# Substitutions in a nanobody against a DUF424 family protein

The target is a DUF424 family protein from Thermoprotei.

Target sequence: MYAYVKKYYEGGDVVVLAVCDEEVLGKVLREGEVVLDISKEFFNGFKTHVDDIPYLLEGAVSAVLVGDNVVRKAIEAGYIHPEAVLTVCNVPYAYFVKI

Starting nanobody, numbered sequentially along the chain: QVQLQESGGGLVQAGGSLRLSCAASGGSISFYHMAWFRQAPGKAREFAAGISWNGRSTDYEDSVKGRFTISRDNAKNTMYLQMNSLKPEDTAVYYCAAGLPVLRNFGRIGEEALYWGKGTQVTVSS

Here is the predicted structure of the unmutated complex.
């Protein structure tokens, strides 16, 4: 299972990590008043295995996560509380910032 | 942590213009959708204008469309709201907010904002 990752730098630090499951890249998901745009411009950096995601998150100040696999990996690694996960069209998404 | 500070509010006569600024510090706004919200006395805070993280998409609440223009200058780490043809009903505290780039409908930033400014008062006299 694969994910797309884009790193956003400020100086030498990764300040935002944009991560989404392979299958959701480029989709626009609409449920009620919420519209989630999983744009290639924001998320399409490089492709990697989902097992790499916990290590990439370790190096990032914050992350935007979309999809079942990447959100699960972030929960398992302790970055996201399960009750903080949001959904649109049964696709989970989450955000965290390290203090 | 990004910190947002609004400026440019004040007292203006109906028909006048103001330009609000939202300056960011502690981090770049280049990675966030940005929006202006406003709260009139005794009313709920409501969406006024939004702009995408890359500046290519904007949206406006119907009552301000054609009169207000949102813009951003990522190099200056600042967002702006040009307000023309002001009316007494535009009187409110105006807040800037930063939201996740995955949220296409900018009004949703009001529910899920990452960062809020402290607000600037705009008063439009009759």
């Amino acid at each position: 299972m694969y994910a797309y990752v884009k790193k956003y730098y400020e100086g030498g630090d990764v300040v935002v990590l944009a991560v989404c499951d392979e299958e959701v890249l480029g989709k626009v998901l609409r449920e009620g008043e919420v519209v989630l745009d999983i744009s290639k411009e924001f998320f399409n950096g490089f492709k990697t295995h989902v097992d790499d995601i916990p290590y990439l998150l370790e190096g990032a100040v914050s992350a935007v996560l979309v999809g079942d696999n990447v959100v699960r990996k972030a929960i398992e690694a302790g970055y996201i509380h399960p009750e903080a996960v949001l959904t649109v069209c049964n696709v989970p998404y989450a955000y965290f910032v390290k203090i | 942590q990004v910190q947002l500070q609004e400026s440019g509010g004040g007292l203006v006569q109906a028909g006048g213009s103001l330009r609000l600024s939202c300056a960011a510090s502690g981090g770049s706004i280049s990675f966030y959708h940005m929006a202006w919200f406003r709260q009139a006395p005794g009313k709920a805070r409501e969406f006024a204008a939004g702009i995408s993280w890359n500046g290519r998409s904007t949206d406006y609440e119907d009552s301000v469309k054609g009169r207000f223009t949102i813009s951003r200058d990522n190099a200056k780490n600042t967002m702006y709201l040009q307000m023309n043809s002001l009316k007494p009903e535009d009187t409110a505290v105006y807040y800037c907010a930063a939201g996740l780039p995955v949220l296409r409908n900018f009004g949703r930033i009001g529910e899920e904002a990452l960062y809020w400014g402290k607000g600037t008062q705009v008063t439009v006299s009759s």

All structures and effects on binding here are computed predictions, not measurements.

## Phe31 to Tyr

In the binder's CDR1, Phe31 packs against the target's Tyr8, Val15 and Val16. Our calculations indicate that Tyr here favors complex formation, and this design becomes the reference for the next comparison.

The ring keeps its contacts and adds a hydrogen bond to the target's Glu10, while the binder's Tyr115 gains one to the target's Tyr95. Either bond may contribute.

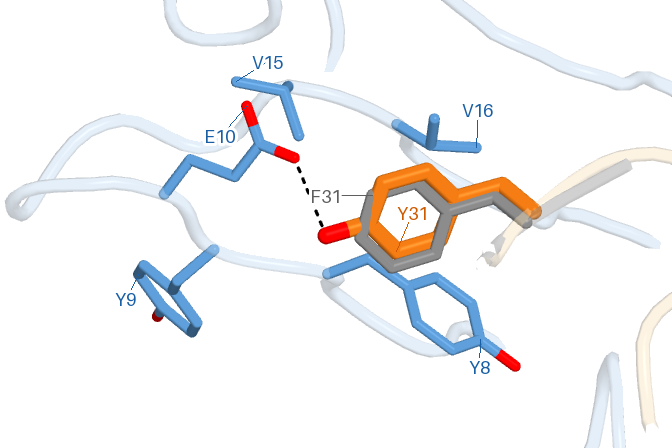
Phe31 to Tyr, with the old side chain in gray, the new one in orange and the target's Tyr8, Glu10, Val15 and Val16 in blue. In every panel, a dashed line is a polar contact in that particular model; the description keeps to bonds found in a majority of the models.

## Pro101 to Phe

Pro101, in CDR3, rests on the target's helical Phe42. The model suggests that Phe leaves affinity far lower than before, so Pro stays.

The ring additionally reaches the target's Phe43 and Val64, but the binder loses contacts from Tyr31 and Leu100. Proline may be shaping the loop, or Phe may be too bulky.

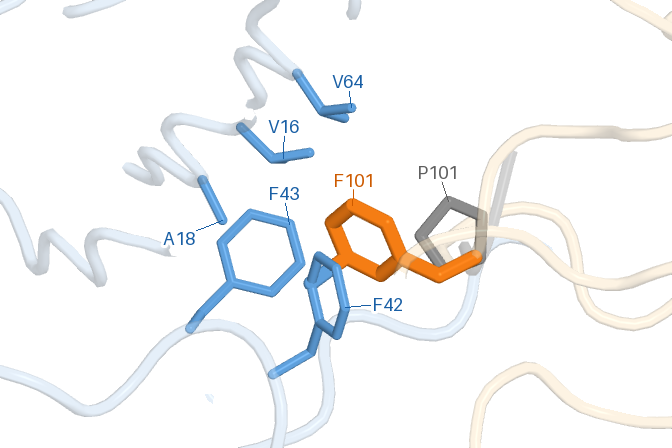
Pro101 to Phe, near the target's Phe42, Phe43 and Val64.

## Val102 to Arg

Val102, in CDR3, touches the target's Leu36 and Phe43 and forms a backbone hydrogen bond with its Asp37. Per the model, Arg probably lowers affinity sharply, and it is dropped.

The binder can no longer be placed reliably. Burying a charge among hydrophobic side chains is the likely problem.

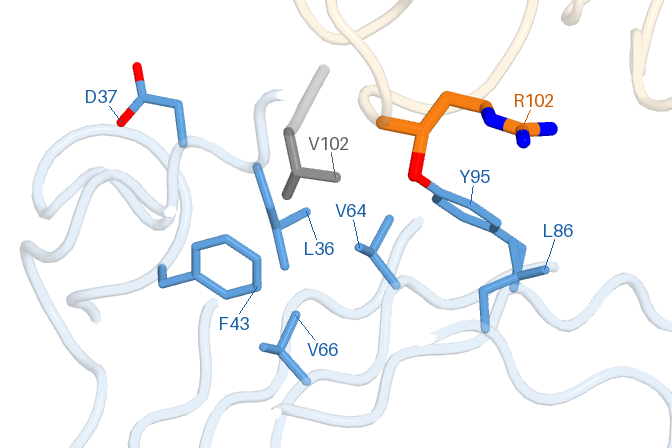
Val102 to Arg, with the target's Leu36, Asp37, Phe43 and Val64.

## Tyr32 to Leu and Glu112 to Asp

Tyr32 in CDR1 only grazes the target, whereas Glu112 in CDR3 packs on the target's Leu86 and hydrogen-bonds to its Tyr93. The predicted outcome is a loss of affinity, so the reference stands.

Leu32 remains peripheral, and Asp112 loses both of the glutamate's contacts. Being one carbon shorter, Asp probably falls short, though either substitution could be responsible.

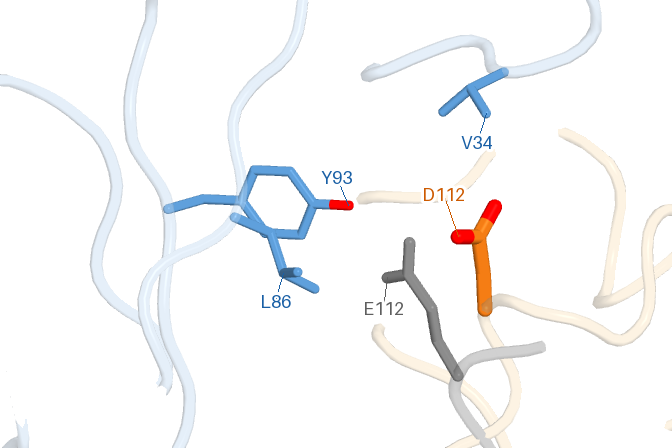
Glu112 to Asp, beside the target's Val34, Leu86 and Tyr93.

## Trp53 to His, Arg104 to Tyr and Asn105 to Lys

Trp53 in CDR2 lies against the target's Glu41 and Phe42. In CDR3, Arg104 forms a salt bridge with the target's Asp37 and a backbone hydrogen bond with its Val35, while Asn105 bonds to the backbone of target Glu33. Our calculations indicate that the three substitutions strongly disfavor complex formation, and none is kept.

No dependable binding pose emerges. Tyr cannot replace the salt bridge and His offers less surface than Trp, but the individual costs cannot be separated.

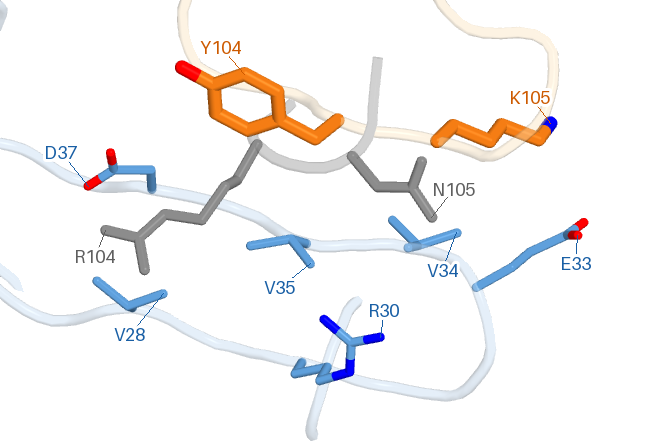
Arg104 to Tyr and Asn105 to Lys, with the target's Glu33, Val35 and Asp37.

## Tyr31 to Phe and Leu100 to Ile

Tyr31 hydrogen-bonds to the target's Glu10, and Leu100 in CDR3 sits on the target's Val64, Tyr93 and Tyr95. The model suggests that this pair leaves affinity lower, so both are discarded.

Ile100 keeps the same partners, but the hydrogen bonds from the binder's Tyr31 and Tyr115 disappear. This undoes the gains of the first design, so Ile need not be the cause.

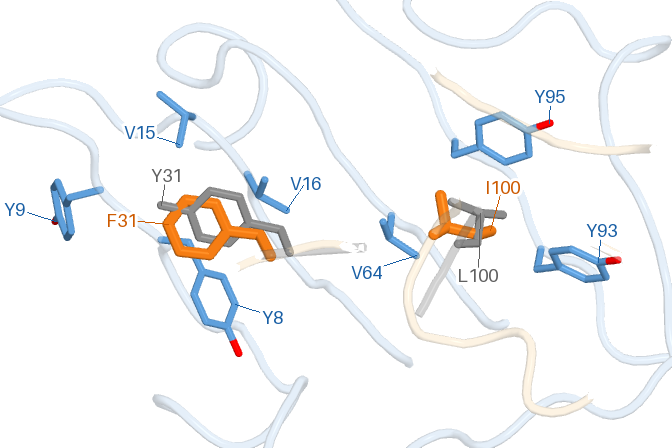
Tyr31 to Phe and Leu100 to Ile, with the target's Tyr8, Val16, Val64, Tyr93 and Tyr95.

## Tyr31 to Leu, Leu103 to Ala and Arg108 to Lys

Tyr31 covers the target's Tyr8, Glu10, Val15 and Val16. In CDR3, Leu103 makes only glancing contact and Arg108 leans on the target's Val34. Per the model, the combination probably lowers affinity greatly, and the reference is unchanged.

Leu31 holds only the target's Tyr8 and Val16, Ala103 stays marginal, and Lys108 finds no lasting partner. The binder's Val102 also loses its backbone bond to the target's Asp37, hinting that CDR3 shifts. No single substitution can be blamed.

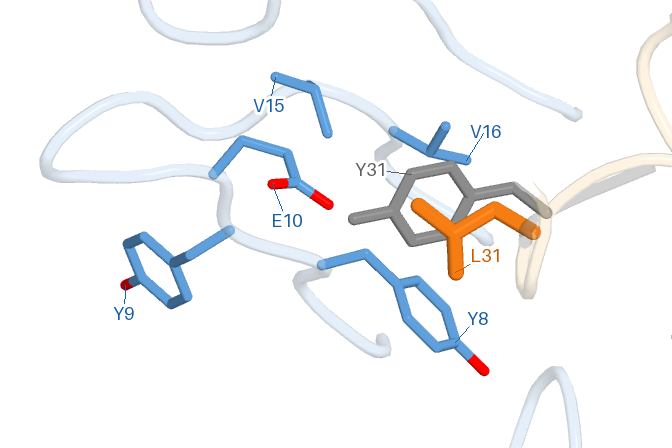
Tyr31 to Leu, with the target's Tyr8, Glu10, Val15 and Val16.

## Arg56 to Ser and Val102 to Leu

Arg56 in CDR2 forms a salt bridge with the target's Glu41, and Val102 touches the target's Leu36 and Phe43. The prediction is a gain of affinity, making this design the reference.

Ser56 gives up the salt bridge. Leu102 keeps the valine's contacts and extends to the target's Ile38, Val64, Val66 and Tyr93. Fuller packing of this hydrophobic pocket plausibly explains the gain, although Leu is not tested alone. Elsewhere, the binder's Glu112 gains a hydrogen bond to the target's Tyr95 as Tyr115 loses its own, and Tyr31 loses its bond to the target's Glu10.

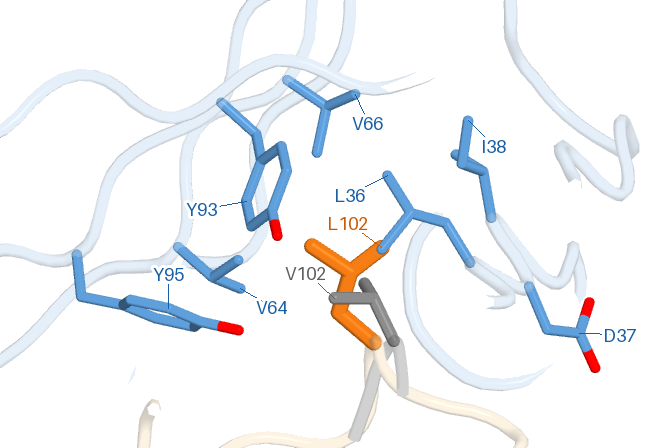
Val102 to Leu, among the target's Leu36, Ile38, Val64, Val66 and Tyr93.

## Tyr31 to Arg

Tyr31 now hydrogen-bonds to the backbone of the target's Tyr9 while packing on the surrounding strands. Our calculations indicate that Arg disfavors complex formation, so Tyr remains.

Arg keeps that bond and most of the packing, and even adds a salt bridge to the target's Glu10. The contacts do not explain the loss; perhaps a flat ring suits this surface better than a flexible, charged chain.

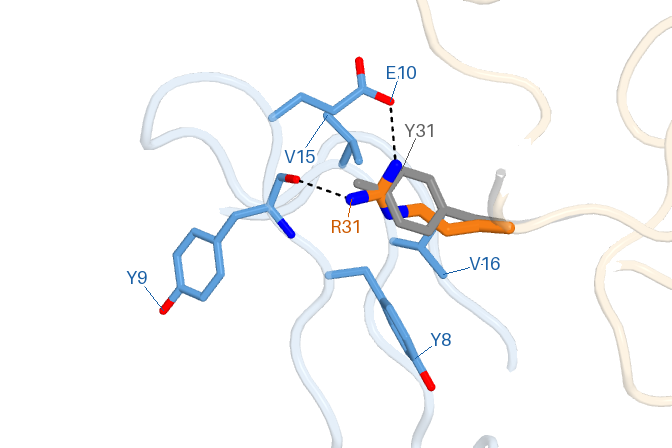
Tyr31 to Arg, with the target's Tyr8, Tyr9, Glu10, Val15 and Val16.

## Glu112 to Gln

Glu112 packs on the target's Leu86 and hydrogen-bonds to its Tyr93 and Tyr95. The model suggests that Gln leaves affinity lower than before, and Glu is retained.

Every contact survives, so the difference may lie in their strength. A carboxylate generally accepts stronger hydrogen bonds from tyrosine hydroxyls than a neutral amide does.

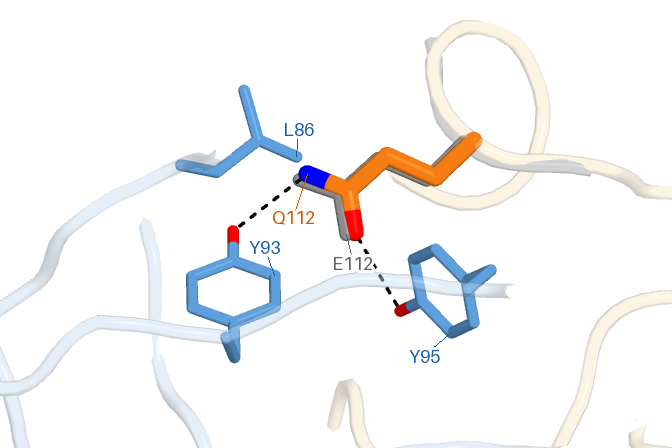
Glu112 to Gln, beside the target's Leu86, Tyr93 and Tyr95.

## Tyr31 to Phe

Tyr31 packs on the target's Tyr8, Glu10, Val15 and Val16 and bonds to the backbone of its Tyr9. Per the model, Phe probably makes little difference to affinity, and the reference keeps Tyr.

Phe loses the hydrogen bond and the contact with target Glu10 but preserves the hydrophobic packing. The ring seems to do most of the work, while the hydroxyl's value depends on the rest of the binder.

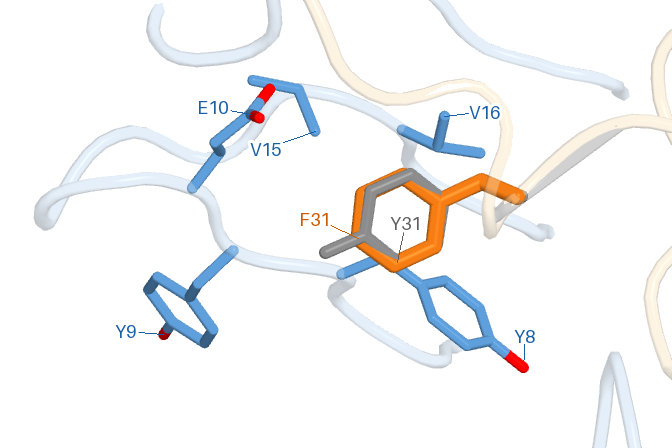
Tyr31 to Phe, with the target's Tyr8, Tyr9, Val15 and Val16.

## Tyr32 to Phe, Ser56 to Arg and Arg108 to Gly

Tyr32 brushes the target's Val16 and Ser62, Ser56 has no stable partner, and Arg108 rests on the target's Val34. The predicted result is a gain of affinity, and all three substitutions enter the reference.

Phe32 settles onto the target's Val16, Arg56 restores the salt bridge to its Glu41, and Gly108 makes no persistent contact. The new packing and recovered charge pair are both plausible contributors, but no substitution is isolated.

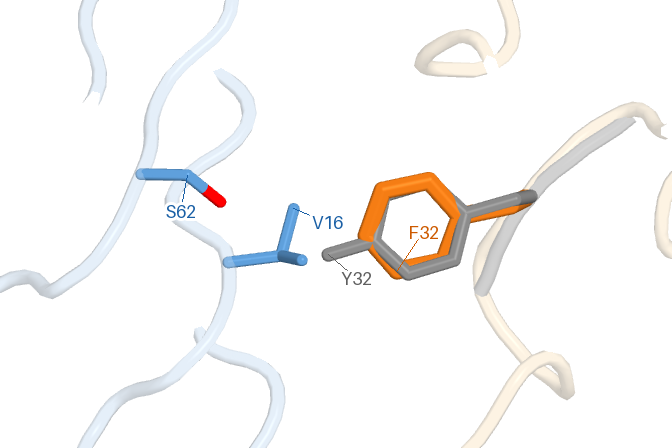
Tyr32 to Phe, near the target's Val16 and Ser62.

## Trp53 to Met and Arg56 to Phe

Trp53 packs on the target's Glu41 and Phe42, while Arg56 pairs with that same glutamate. Our calculations indicate that these substitutions disfavor complex formation, so neither is carried forward.

Met53 touches only the target's Phe42, Phe56 finds no steady partner, and the binder's Asn54 loses its hydrogen bond to the target's Glu41. Releasing that glutamate at all three positions probably accounts for the loss.

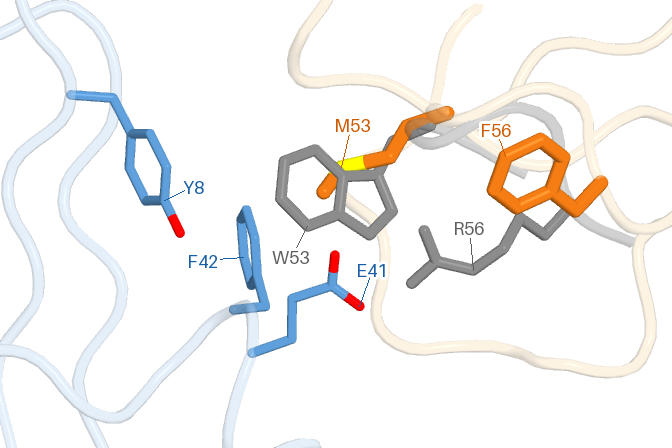
Trp53 to Met and Arg56 to Phe, with the target's Tyr8, Glu41 and Phe42.

## Leu102 to Asn and Glu112 to Tyr

Leu102 fills the target's hydrophobic pocket, and Glu112 bonds to the target's Tyr93 and Tyr95. The model suggests that this pair leaves affinity much lower, and the reference holds.

The pose becomes too uncertain to interpret. Asn resembles Leu in size but is polar, which probably suits the pocket poorly, while Tyr removes the carboxylate. Either or both may matter.

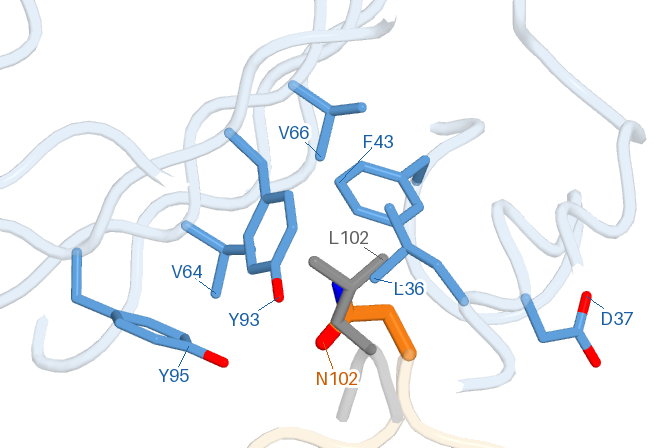
Leu102 to Asn, among the target's Leu36, Phe43, Val64, Val66 and Tyr93.

## Gly27 to Tyr

Gly27, in CDR1, just skims the target's Glu10. Per the model, Tyr probably leaves affinity about where it was, so Gly stays.

The ring lies against the target's Glu10, Asp13, Val15 and Val61 and hydrogen-bonds to that aspartate. It is unclear why these extra contacts bring no predicted benefit.

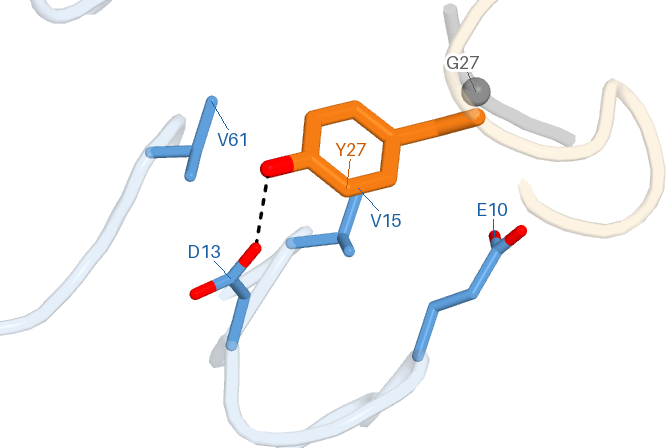
Gly27 to Tyr, with the target's Glu10, Asp13, Val15 and Val61.

## Asn105 to Pro and Glu112 to Lys

Asn105 hydrogen-bonds to the backbone of the target's Glu33 and Val35, and Glu112 to the target's Tyr93 and Tyr95. A loss of affinity is predicted, and both substitutions are dropped.

Pro105 and Lys112 hardly reach the target, and all those bonds vanish. Proline cannot donate a hydrogen bond and lysine cannot accept one when charged, so both probably contribute.

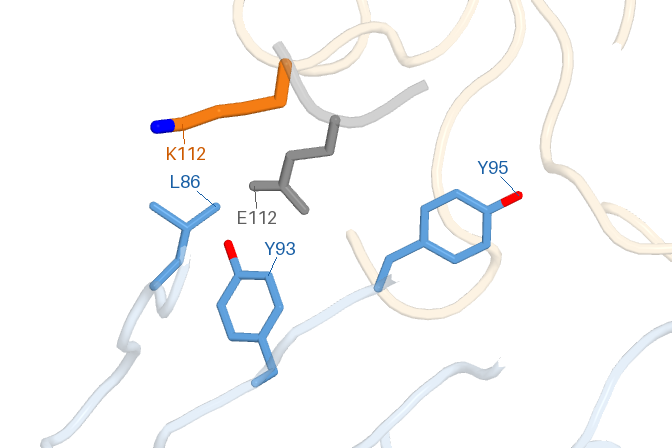
Glu112 to Lys, beside the target's Leu86, Tyr93 and Tyr95.

## The final design

The best design carries Phe31 to Tyr, Tyr32 to Phe, Val102 to Leu and Arg108 to Gly, with Arg56 back as it began. It is predicted to bind far better than the starting nanobody, and its interface is modelled with confidence.

Final sequence: QVQLQESGGGLVQAGGSLRLSCAASGGSISYFHMAWFRQAPGKAREFAAGISWNGRSTDYEDSVKGRFTISRDNAKNTMYLQMNSLKPEDTAVYYCAAGLPLLRNFGGIGEEALYWGKGTQVTVSS

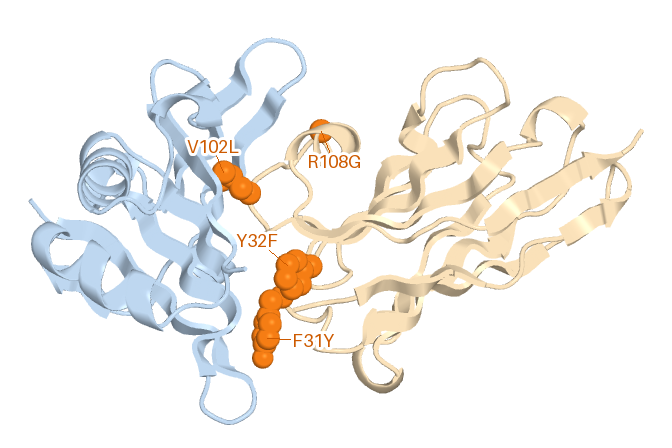
The final complex, with the target in pale blue, the binder in pale orange and side chains that differ from the start as orange spheres.

## What this target wants from a binder

The predictions favor a hydrophobic center in CDR3, with Leu102 in the pocket lined by the target's Leu36, Ile38, Phe43, Val64, Val66 and Tyr93, flanked by the binder's Leu100 and Pro101. Around it they favor Glu112 accepting hydrogen bonds from the target's Tyr93 and Tyr95. Arg104 and Asn105, which hold the target from Glu33 to Asp37, appear worth keeping, though they are only changed alongside other residues.

In CDR1 they favor an aromatic ring at position 31, Tyr or in some backgrounds Phe, over the target's Tyr8, Val15 and Val16, with Phe32 alongside. In CDR2 they favor Trp53, Asn54 and Arg56 gathered around the target's Glu41.

The predictions argue against charged or polar side chains at binder position 102, Phe at 101, Arg at 31, and replacing Glu112, even with Gln. Extra contacts alone, as at position 27, do not assure a predicted gain.